Client: The target is a putative toxin-antitoxin system antitoxin component, TIGR02293 family, from Piscirickettsiaceae.

Target sequence: MGTVIDTSVWSVADIPRGGLRLLNEVERGFKHSTLKRVAEYSGVSQQSLIESLGLNRSTYNRRASVGRLNQDESDRLYRFTEVLSSAIELFEGDKLAAKNWLQSPVKGLGDRAPIDLIKTQAGSEMVLRLIGRLEDGVFT

Starting minibinder: MKLQEANLILISLIRMRKANKKGMRAAGGAFEEEFEKIDKALESAQAIQKKLVMEAMEEWRREKAQ

Predicted complex (target, then binder):
């Protein structure tokens, strides 16, 4: 049986993978349910993800009645999703290994866990660059 | 073994398996049995290393909890 199923976080969470469609969806705000889908996919609890993104829990909960996240919340969720996708690729699809690594201290990140650096664009970029170096066999 | 090191070794083993598979494709069928033996050895090492990462993760959590 050679069935190939696209189980990427992008497909599961219904997040456009880039370009103008992604930009428009971030500006509009992702569906409120998007965070739950990303959390479920990653194995990180919804509460932990909210905290790691630096989101205000009460504000996030109130957005359920609107049905959408705001732009800043969506941008933060997108940045985590990029990091998650890249980490899963680093571990060749092993979501548990990727999750564990994201929650582990890493020397190249000053002994901080990657998931603790995604509150900012700078931190997310540092993590993505490190993953790229690890993919190329550069261990720094 | 420290958690950071355990993860780095696991990543290295994954990379070695990827490089070995690329080499097998580039060899066009030559030395296929040798490439397969290497992959099996690396697969075994990877499985062991995954367990070591889990053990190191548990130890790290215990140390943080005091």
């Amino acid at each position: 049986m050679g069935t190939v199923i696209d189980t990427s976080v992008w497909s599961v969470a219904d997040i456009p993978r880039g370009g103008l469609r992604l930009l428009n969806e971030v500006e509009r705000g992702f569906k409120h349910s998007t965070l739950k889908r990303v959390a479920e996919y990653s194995g990180v609890s919804q509460q932990s993800l909210i905290e790691s993104l630096g989101l205000n829990r009460s504000t996030y909960n109130r957005r359920a009645s609107v049905g959408r996240l705001n732009q800043d919340e969506s941008d933060r969720l997108y940045r985590f999703t990029e990091v998650l996708s890249s980490a899963i690729e680093l571990f060749e699809g092993d979501k548990l290994a990727a999750k564990n690594w994201l929650q582990s201290p890493v020397k190249g990140l000053g002994d901080r866990a990657p998931i603790d650096l995604i509150k900012t664009q700078a931190g997310s970029e540092m993590v993505l660059r490190l993953i790229g170096r690890l993919e190329d066999g550069v261990f720094t | 073994m420290k958690l950071q090191e355990a993860n780095l070794i696991l990543i290295s083993l994954i990379r070695m398996r990827k490089a070995n598979k690329k080499g097998m494709r580039a060899a066009g069928g030559a030395f296929e049995e040798e490439f397969e033996k290497i992959d099996k050895a690396l697969e075994s090492a990877q499985a062991i290393q995954k367990k070591l990462v889990m053990e190191a993760m548990e130890e790290w959590r215990r140390e943080k909890a005091q």

Consultant: None of these binders has been made or tested, so all structures and binding effects are predictions.

Client: What does the first trial, Met54Glu/Met57Leu, do to the starting design?

Consultant: It is predicted to be beneficial, and the result becomes the reference, the design that further edits are made on and compared with. On the binder's second helix, Leu57 rests against target Asn100, whereas Met57 lay against target Gln103. Glu54 grazes target Leu96 as well as the Asn100 that Met54 brushed. This trial alone cannot divide the credit.

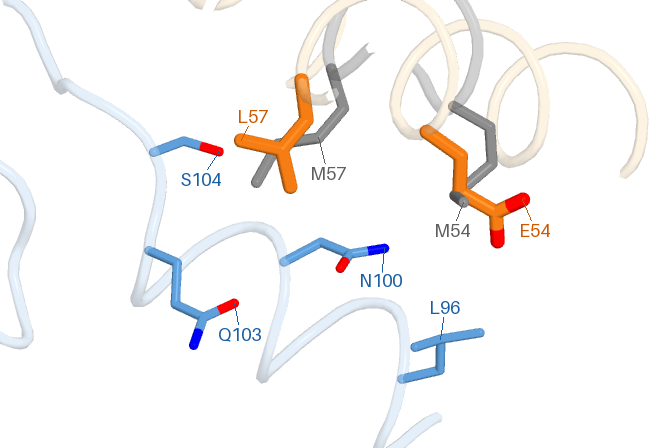
Met54Glu/Met57Leu near target Leu96, Asn100, Gln103 and Ser104, with old side chains gray, new ones orange and target residues blue. Throughout, dashed lines are the polar contacts of just the one model drawn; the text follows the consensus of the predictions, so the two can differ.

Client: And Ile14Met, on the first helix?

Consultant: That is predicted to be deleterious and is dropped. Both side chains lie against target Phe91 and Glu92, and binder Arg15 even gains a salt bridge to Glu92 and a hydrogen bond to the target's Leu90 backbone. The contacts don't explain the loss, though methionine may be too long here.

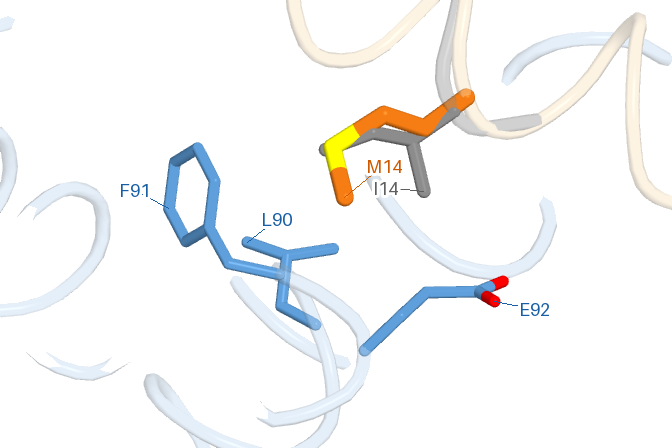
Ile14Met beside target Leu90, Phe91 and Glu92.

Client: What about Glu54Leu?

Consultant: The prediction is deleterious, so Glu54 stays. Leucine keeps a faint contact with target Asn100 and loses the one with target Leu96. A large hydrophobic side chain probably finds little to bury at this edge of the interface.

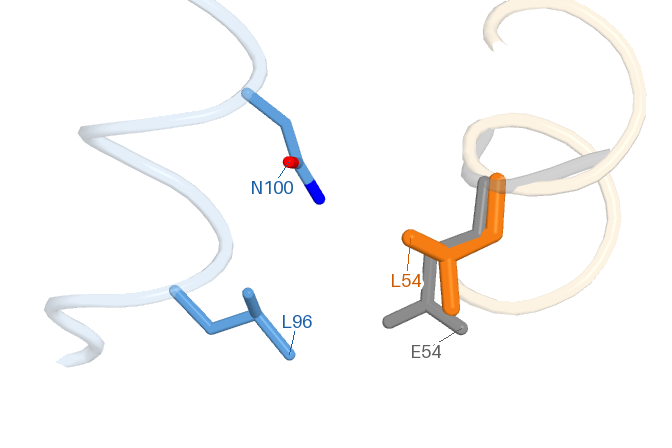
Glu54Leu near target Leu96 and Asn100.

Client: How does Ile14Thr fare?

Consultant: It is predicted to be beneficial and joins the reference. Threonine keeps isoleucine's contacts with target Phe91 and Glu92. A smaller side chain bearing both a methyl and a hydroxyl may better suit a spot between an aromatic ring and a carboxylate.

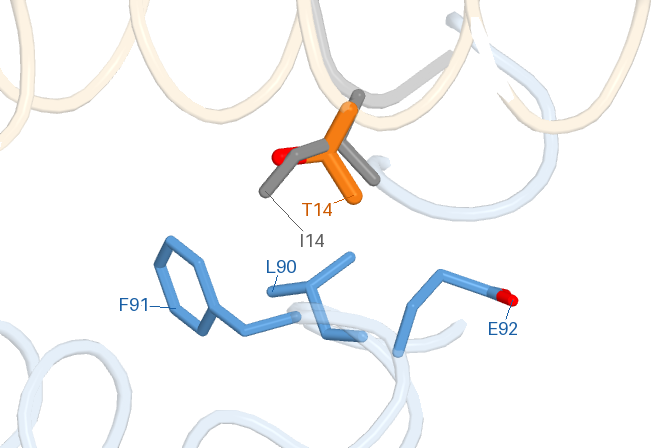
Ile14Thr beside target Leu90, Phe91 and Glu92.

Client: What comes of Ile48Glu/Arg61Gln, both on the second helix?

Consultant: The pair is predicted to be beneficial, and both edits carry forward. Binder position 48 makes no lasting contact with the target either way, and Gln61 only skims target Gln103, to which Arg61 hydrogen-bonded. The contacts offer no explanation; replacing a possibly exposed isoleucine with a charge might help the binder itself.

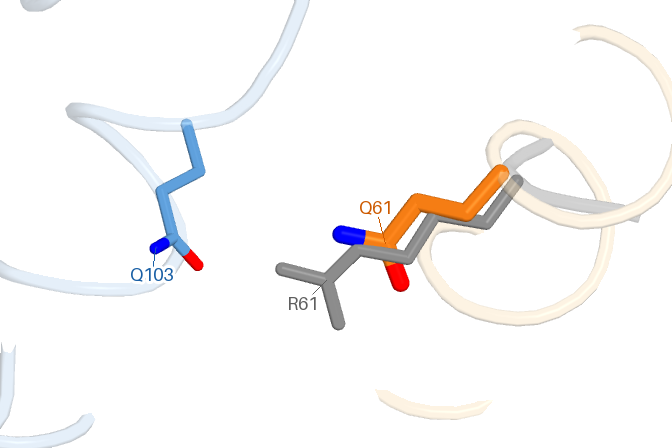
Arg61Gln beside target Gln103.

Client: And Gln4Asp/Asn7Trp, on the first helix?

Consultant: This trial is predicted to be deleterious, so the reference stands. Binder Gln4 lies against target Pro105 and Val106 and hydrogen-bonds to target Asp111; Asp4 trades all that for a hydrogen bond to the target's Lys107 backbone. Trp7 retains asparagine's contact with target Trp101 and hydrogen bond to target Ser104, and also reaches the target's Phe91, Ala97 and Asn100. However, binder Leu3 loses target Ser104 and binder Ile11 loses target Phe139, so local gains may cost fit elsewhere.

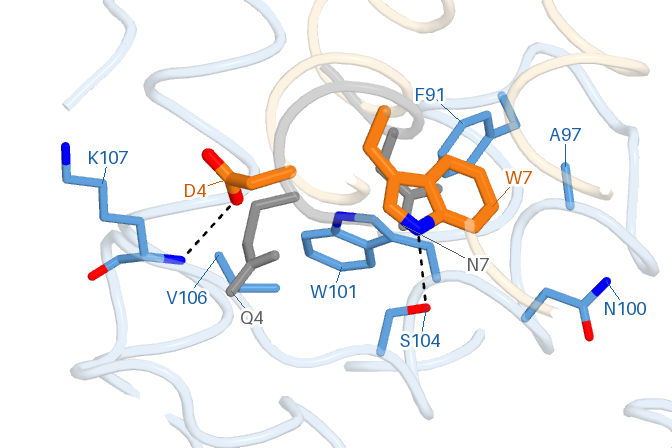
Gln4Asp/Asn7Trp among target Phe91, Trp101, Ser104, Val106 and Lys107.

Client: What happens with Asn7Lys/Lys50His?

Consultant: It is predicted to be strongly deleterious and is discarded. No reliable bound arrangement emerges, so the new contacts are unknown. The edits remove binder Asn7, which bonds to target Ser104, and binder Lys50, which forms a salt bridge from the second helix to target Asp94. Lysine may fit poorly beside target Trp101, and a mostly uncharged histidine is a poor partner for aspartate.

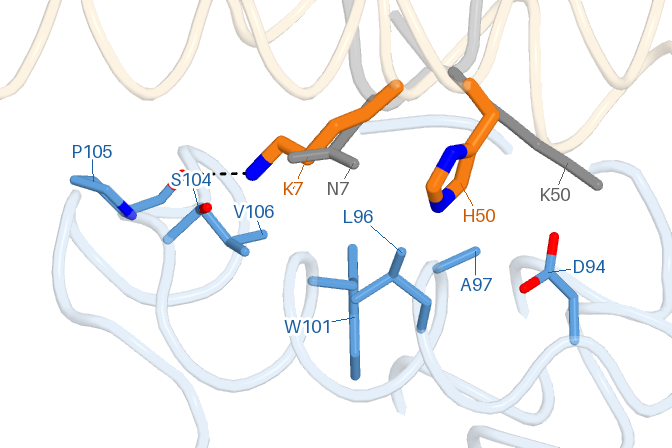
Asn7Lys/Lys50His with target Asp94, Trp101, Ser104 and their neighbors.

Client: How about Ile11Leu/Glu54Ala?

Consultant: The predicted effect is neutral, and neither edit is kept. Leu11 holds isoleucine's contacts with target Leu90, Phe91 and Phe139 and adds target Leu134, while Ala54 grazes only target Asn100. Binder Lys64 gains a salt bridge to target Asp116, but binder Ser12 and Arg15 lose target Phe139 and Gly137, respectively. The edits may each be tolerated, or their effects may cancel.

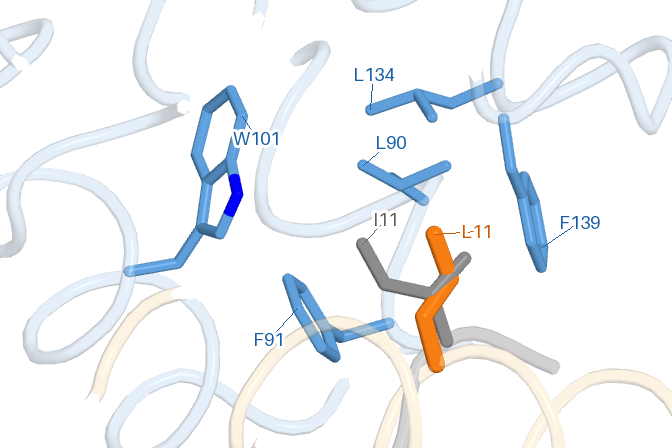
Ile11Leu among target Leu90, Phe91, Trp101, Leu134 and Phe139.

Client: And Gln4Ile/Val53Thr?

Consultant: Together they are predicted to be strongly deleterious, leaving the reference unchanged. Ile4 keeps target Pro105 but loses target Val106, and its side chain cannot hydrogen-bond to target Asp111. On the second helix, Thr53 gives up valine's light touch on target Asn100. The missing hydrogen bond is a plausible cause, though it isn't isolated.

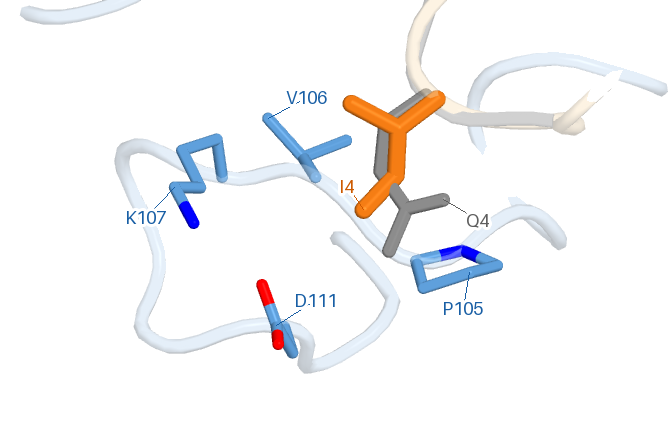
Gln4Ile near target Pro105, Val106, Lys107 and Asp111.

Client: What does Leu3Phe/Lys18Met do?

Consultant: It is predicted to be strongly deleterious and is set aside. Phe3 meets target Ser104 and Pro105 just as leucine does. Farther along the first helix, uncharged Met18 forfeits lysine's salt bridge to target Glu92. Binder Arg15 picks up that glutamate, apparently without compensating: binder Gln4 also loses its bond to target Asp111, and binder Ile11 and Ser12 leave target Phe139.

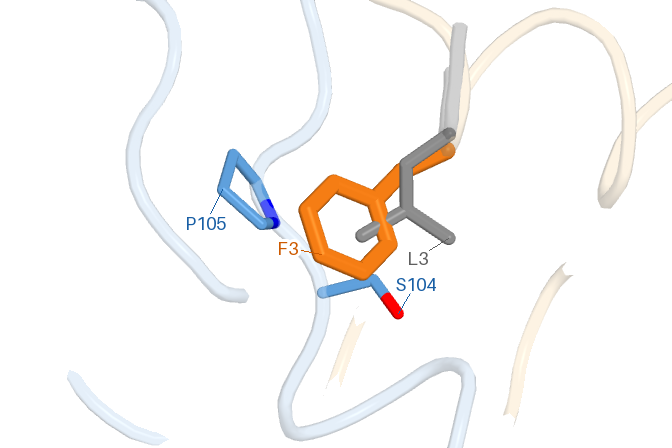
Leu3Phe beside target Ser104 and Pro105.

Client: What about Ile11Trp/Lys18Ser?

Consultant: The prediction is strongly deleterious, so neither is adopted. Trp11 touches target Leu90, Phe91 and Leu134, but target Phe139 loses contact with binder positions 8, 11 and 12. Ser18 still touches target Glu92, without the salt bridge. An oversized ring, the lost charge or both could be responsible.

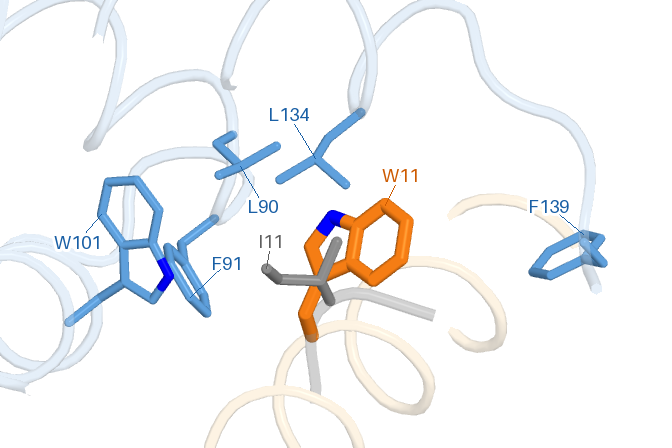
Ile11Trp among target Leu90, Phe91, Trp101, Leu134 and Phe139.

Client: And Thr14Ile/Val53Tyr?

Consultant: This pair is predicted to be strongly deleterious and is dropped. The binder can no longer be placed with confidence. Ile14 undoes the earlier gain beside target Phe91 and Glu92, but previous designs had a defined position with it. That casts suspicion on Tyr53, which may be too bulky where valine just reaches target Asn100.

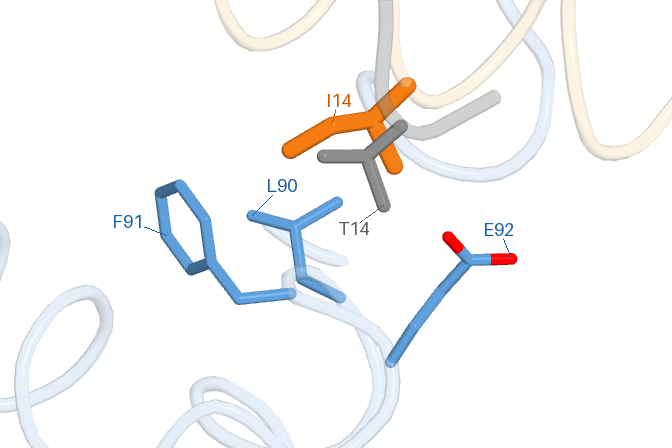
Thr14Ile with target Leu90, Phe91 and Glu92.

Client: How does Gln4Phe/Asn7Gln turn out?

Consultant: Strongly deleterious, by the prediction, and the reference holds. Phe4 spreads over target Pro105, Val106, Lys107 and Asp111 but loses the hydrogen bond. Gln7 stays against target Trp101 while bonding to the target's Pro105 backbone instead of Ser104. The binder shifts, and its Ile11 and Ser12 come off target Phe139. The original polar pair may help hold the helix in register.

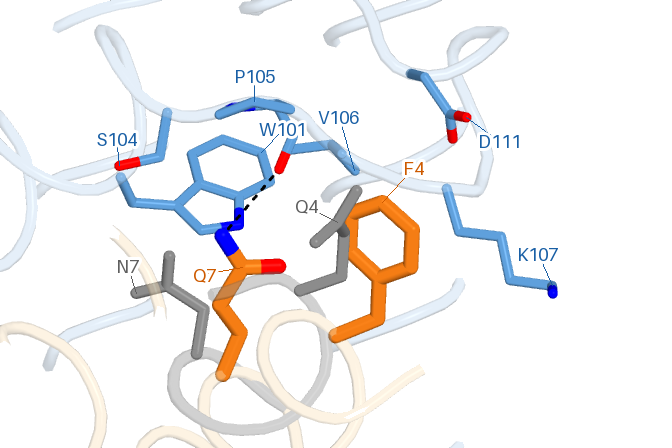
Gln4Phe/Asn7Gln near target Trp101, Ser104, Pro105 and Asp111.

Client: What about Phe31Gly, in the binder's loop?

Consultant: It is predicted to be neutral, and Phe31 stays. Neither residue has a persistent contact with the target, which probably explains why removing a whole ring matters so little.

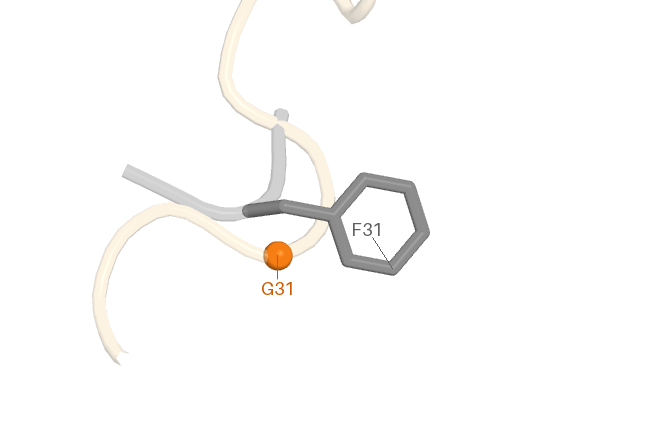
Phe31Gly, with no target residue close enough to be drawn.

Client: And Leu57Met?

Consultant: This reversal is predicted to be deleterious, so Leu57 remains. Methionine again lies against target Gln103 instead of Asn100, and binder Leu8 loses target Phe139. Because the edit stands alone, it supports a contribution from leucine in the first trial, perhaps through a more compact, less flexible fit.

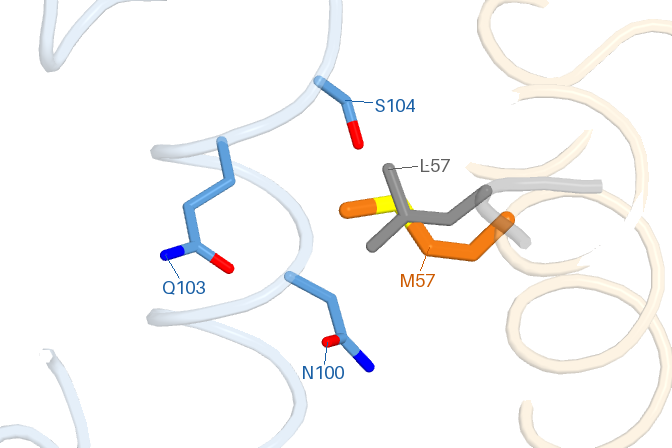
Leu57Met near target Asn100, Gln103 and Ser104.

Client: What does Leu10Ile/Gln61Glu give?

Consultant: It is predicted to be strongly deleterious and is not kept. There is no trustworthy model of this complex. In the reference, binder Leu10 rests on target Phe91 and binder Gln61 skims target Gln103. Branching nearer the backbone could spoil the fit on that ring, but the added charge could also matter.

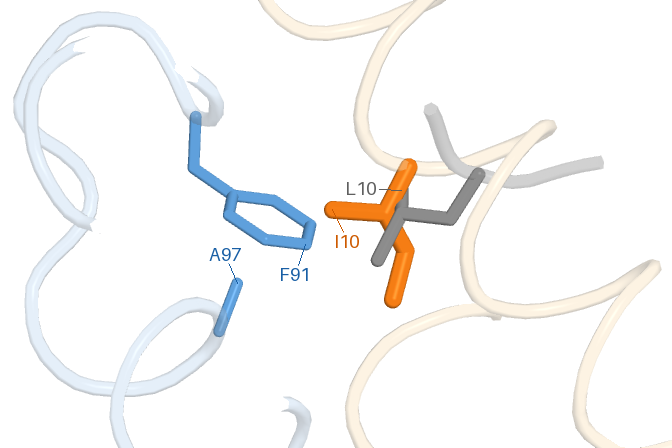
Leu10Ile with target Phe91 and Ala97.

Client: How about Gln4Met/Leu57Met?

Consultant: The predicted effect is deleterious, so the reference is unchanged. Met4 touches target Pro105, Lys107 and Asp111 without glutamine's hydrogen bond. Met57 moves from target Asn100 to Gln103, and binder Leu8 loses target Phe139. Since Leu57Met is unfavorable alone, Met4's share is unclear.

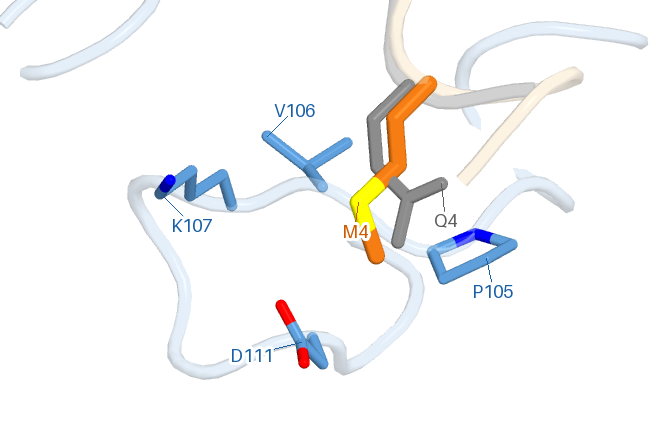
Gln4Met near target Pro105, Val106, Lys107 and Asp111.

Client: And Asn7Asp/Leu57Ala?

Consultant: That is predicted to be strongly deleterious, and both edits are discarded. No dependable binding geometry is found. Aspartate matches asparagine's size but adds a charge beside target Trp101 and cannot donate a hydrogen bond to target Ser104. Alanine is probably too short to replace leucine against target Asn100. Either could account for the loss.

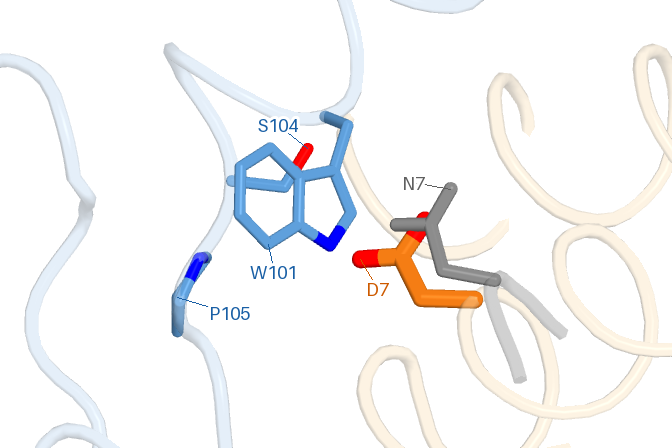
Asn7Asp with target Trp101, Ser104 and Pro105.

Client: What happens with Met1Ser/Glu58Pro?

Consultant: It is predicted to be beneficial and becomes the reference. Neither position engages the target steadily, before or after. Elsewhere, binder Val53, Leu57 and Trp60 gain packing against target Asn100, Ser104 and Ala113, respectively, while binder Gln4 loses target Val106. Proline usually disrupts helices, and here it may bend the second helix toward the target, although its effect isn't separated from Ser1's.

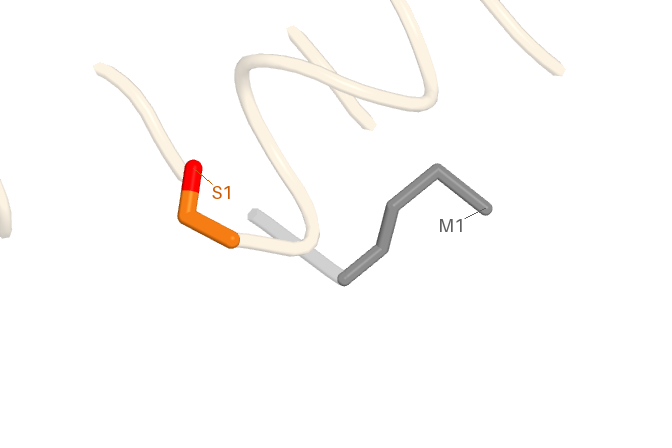
Met1Ser, with the old binder laid onto the new pose and no target residue close enough to be drawn.

Client: Which design is best overall?

Consultant: That one, which is predicted to be far better than the start. It carries Met1Ser/Ile14Thr/Ile48Glu/Met54Glu/Met57Leu/Glu58Pro/Arg61Gln.

Final sequence: SKLQEANLILISLTRMRKANKKGMRAAGGAFEEEFEKIDKALESAQAEQKKLVEEALPEWQREKAQ

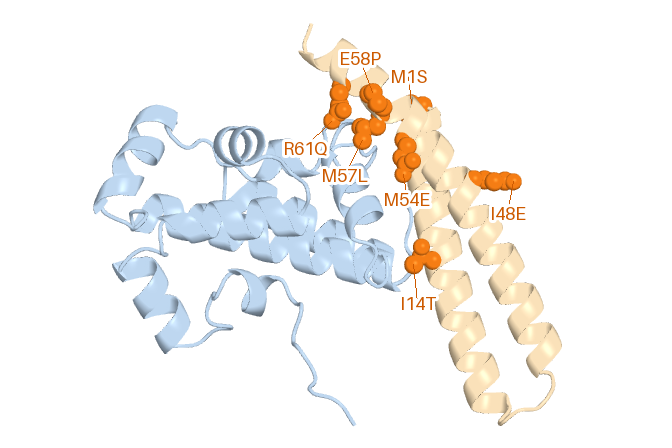
The whole final complex, with the target pale blue, the binder pale orange and side chains that differ from the start as orange spheres.

Client: So what does this target want from a binder?

Consultant: The predictions favor medium-sized aliphatic side chains at the center, with binder Leu8, Leu10 and Ile11 covering the patch formed by target Leu90, Phe91 and Phe139. Leucine also appears tolerated at binder position 11, and small, partly polar threonine does best of those tried at 14. On the second helix, leucine is preferred to methionine at 57 and glutamate to leucine at 54. Binder Leu3 and Trp60 both rest on target Pro105.

Around that center they favor matched polar groups: binder Gln4 and Asn7 hydrogen-bond to target Asp111 and Ser104, and binder Arg15 to the target's Glu135 backbone. Binder Lys18, Lys50 and Lys64 pair with target Glu92, Asp94 and Asp116, respectively.

They argue against replacing the amides at binder positions 4 and 7, removing the charge at 18 or 50, and putting aromatic rings at 3, 11 or 53, though those warnings all come from paired edits. Be wary of a larger side chain that gains contacts of its own while the first helix loses its hold on target Phe139.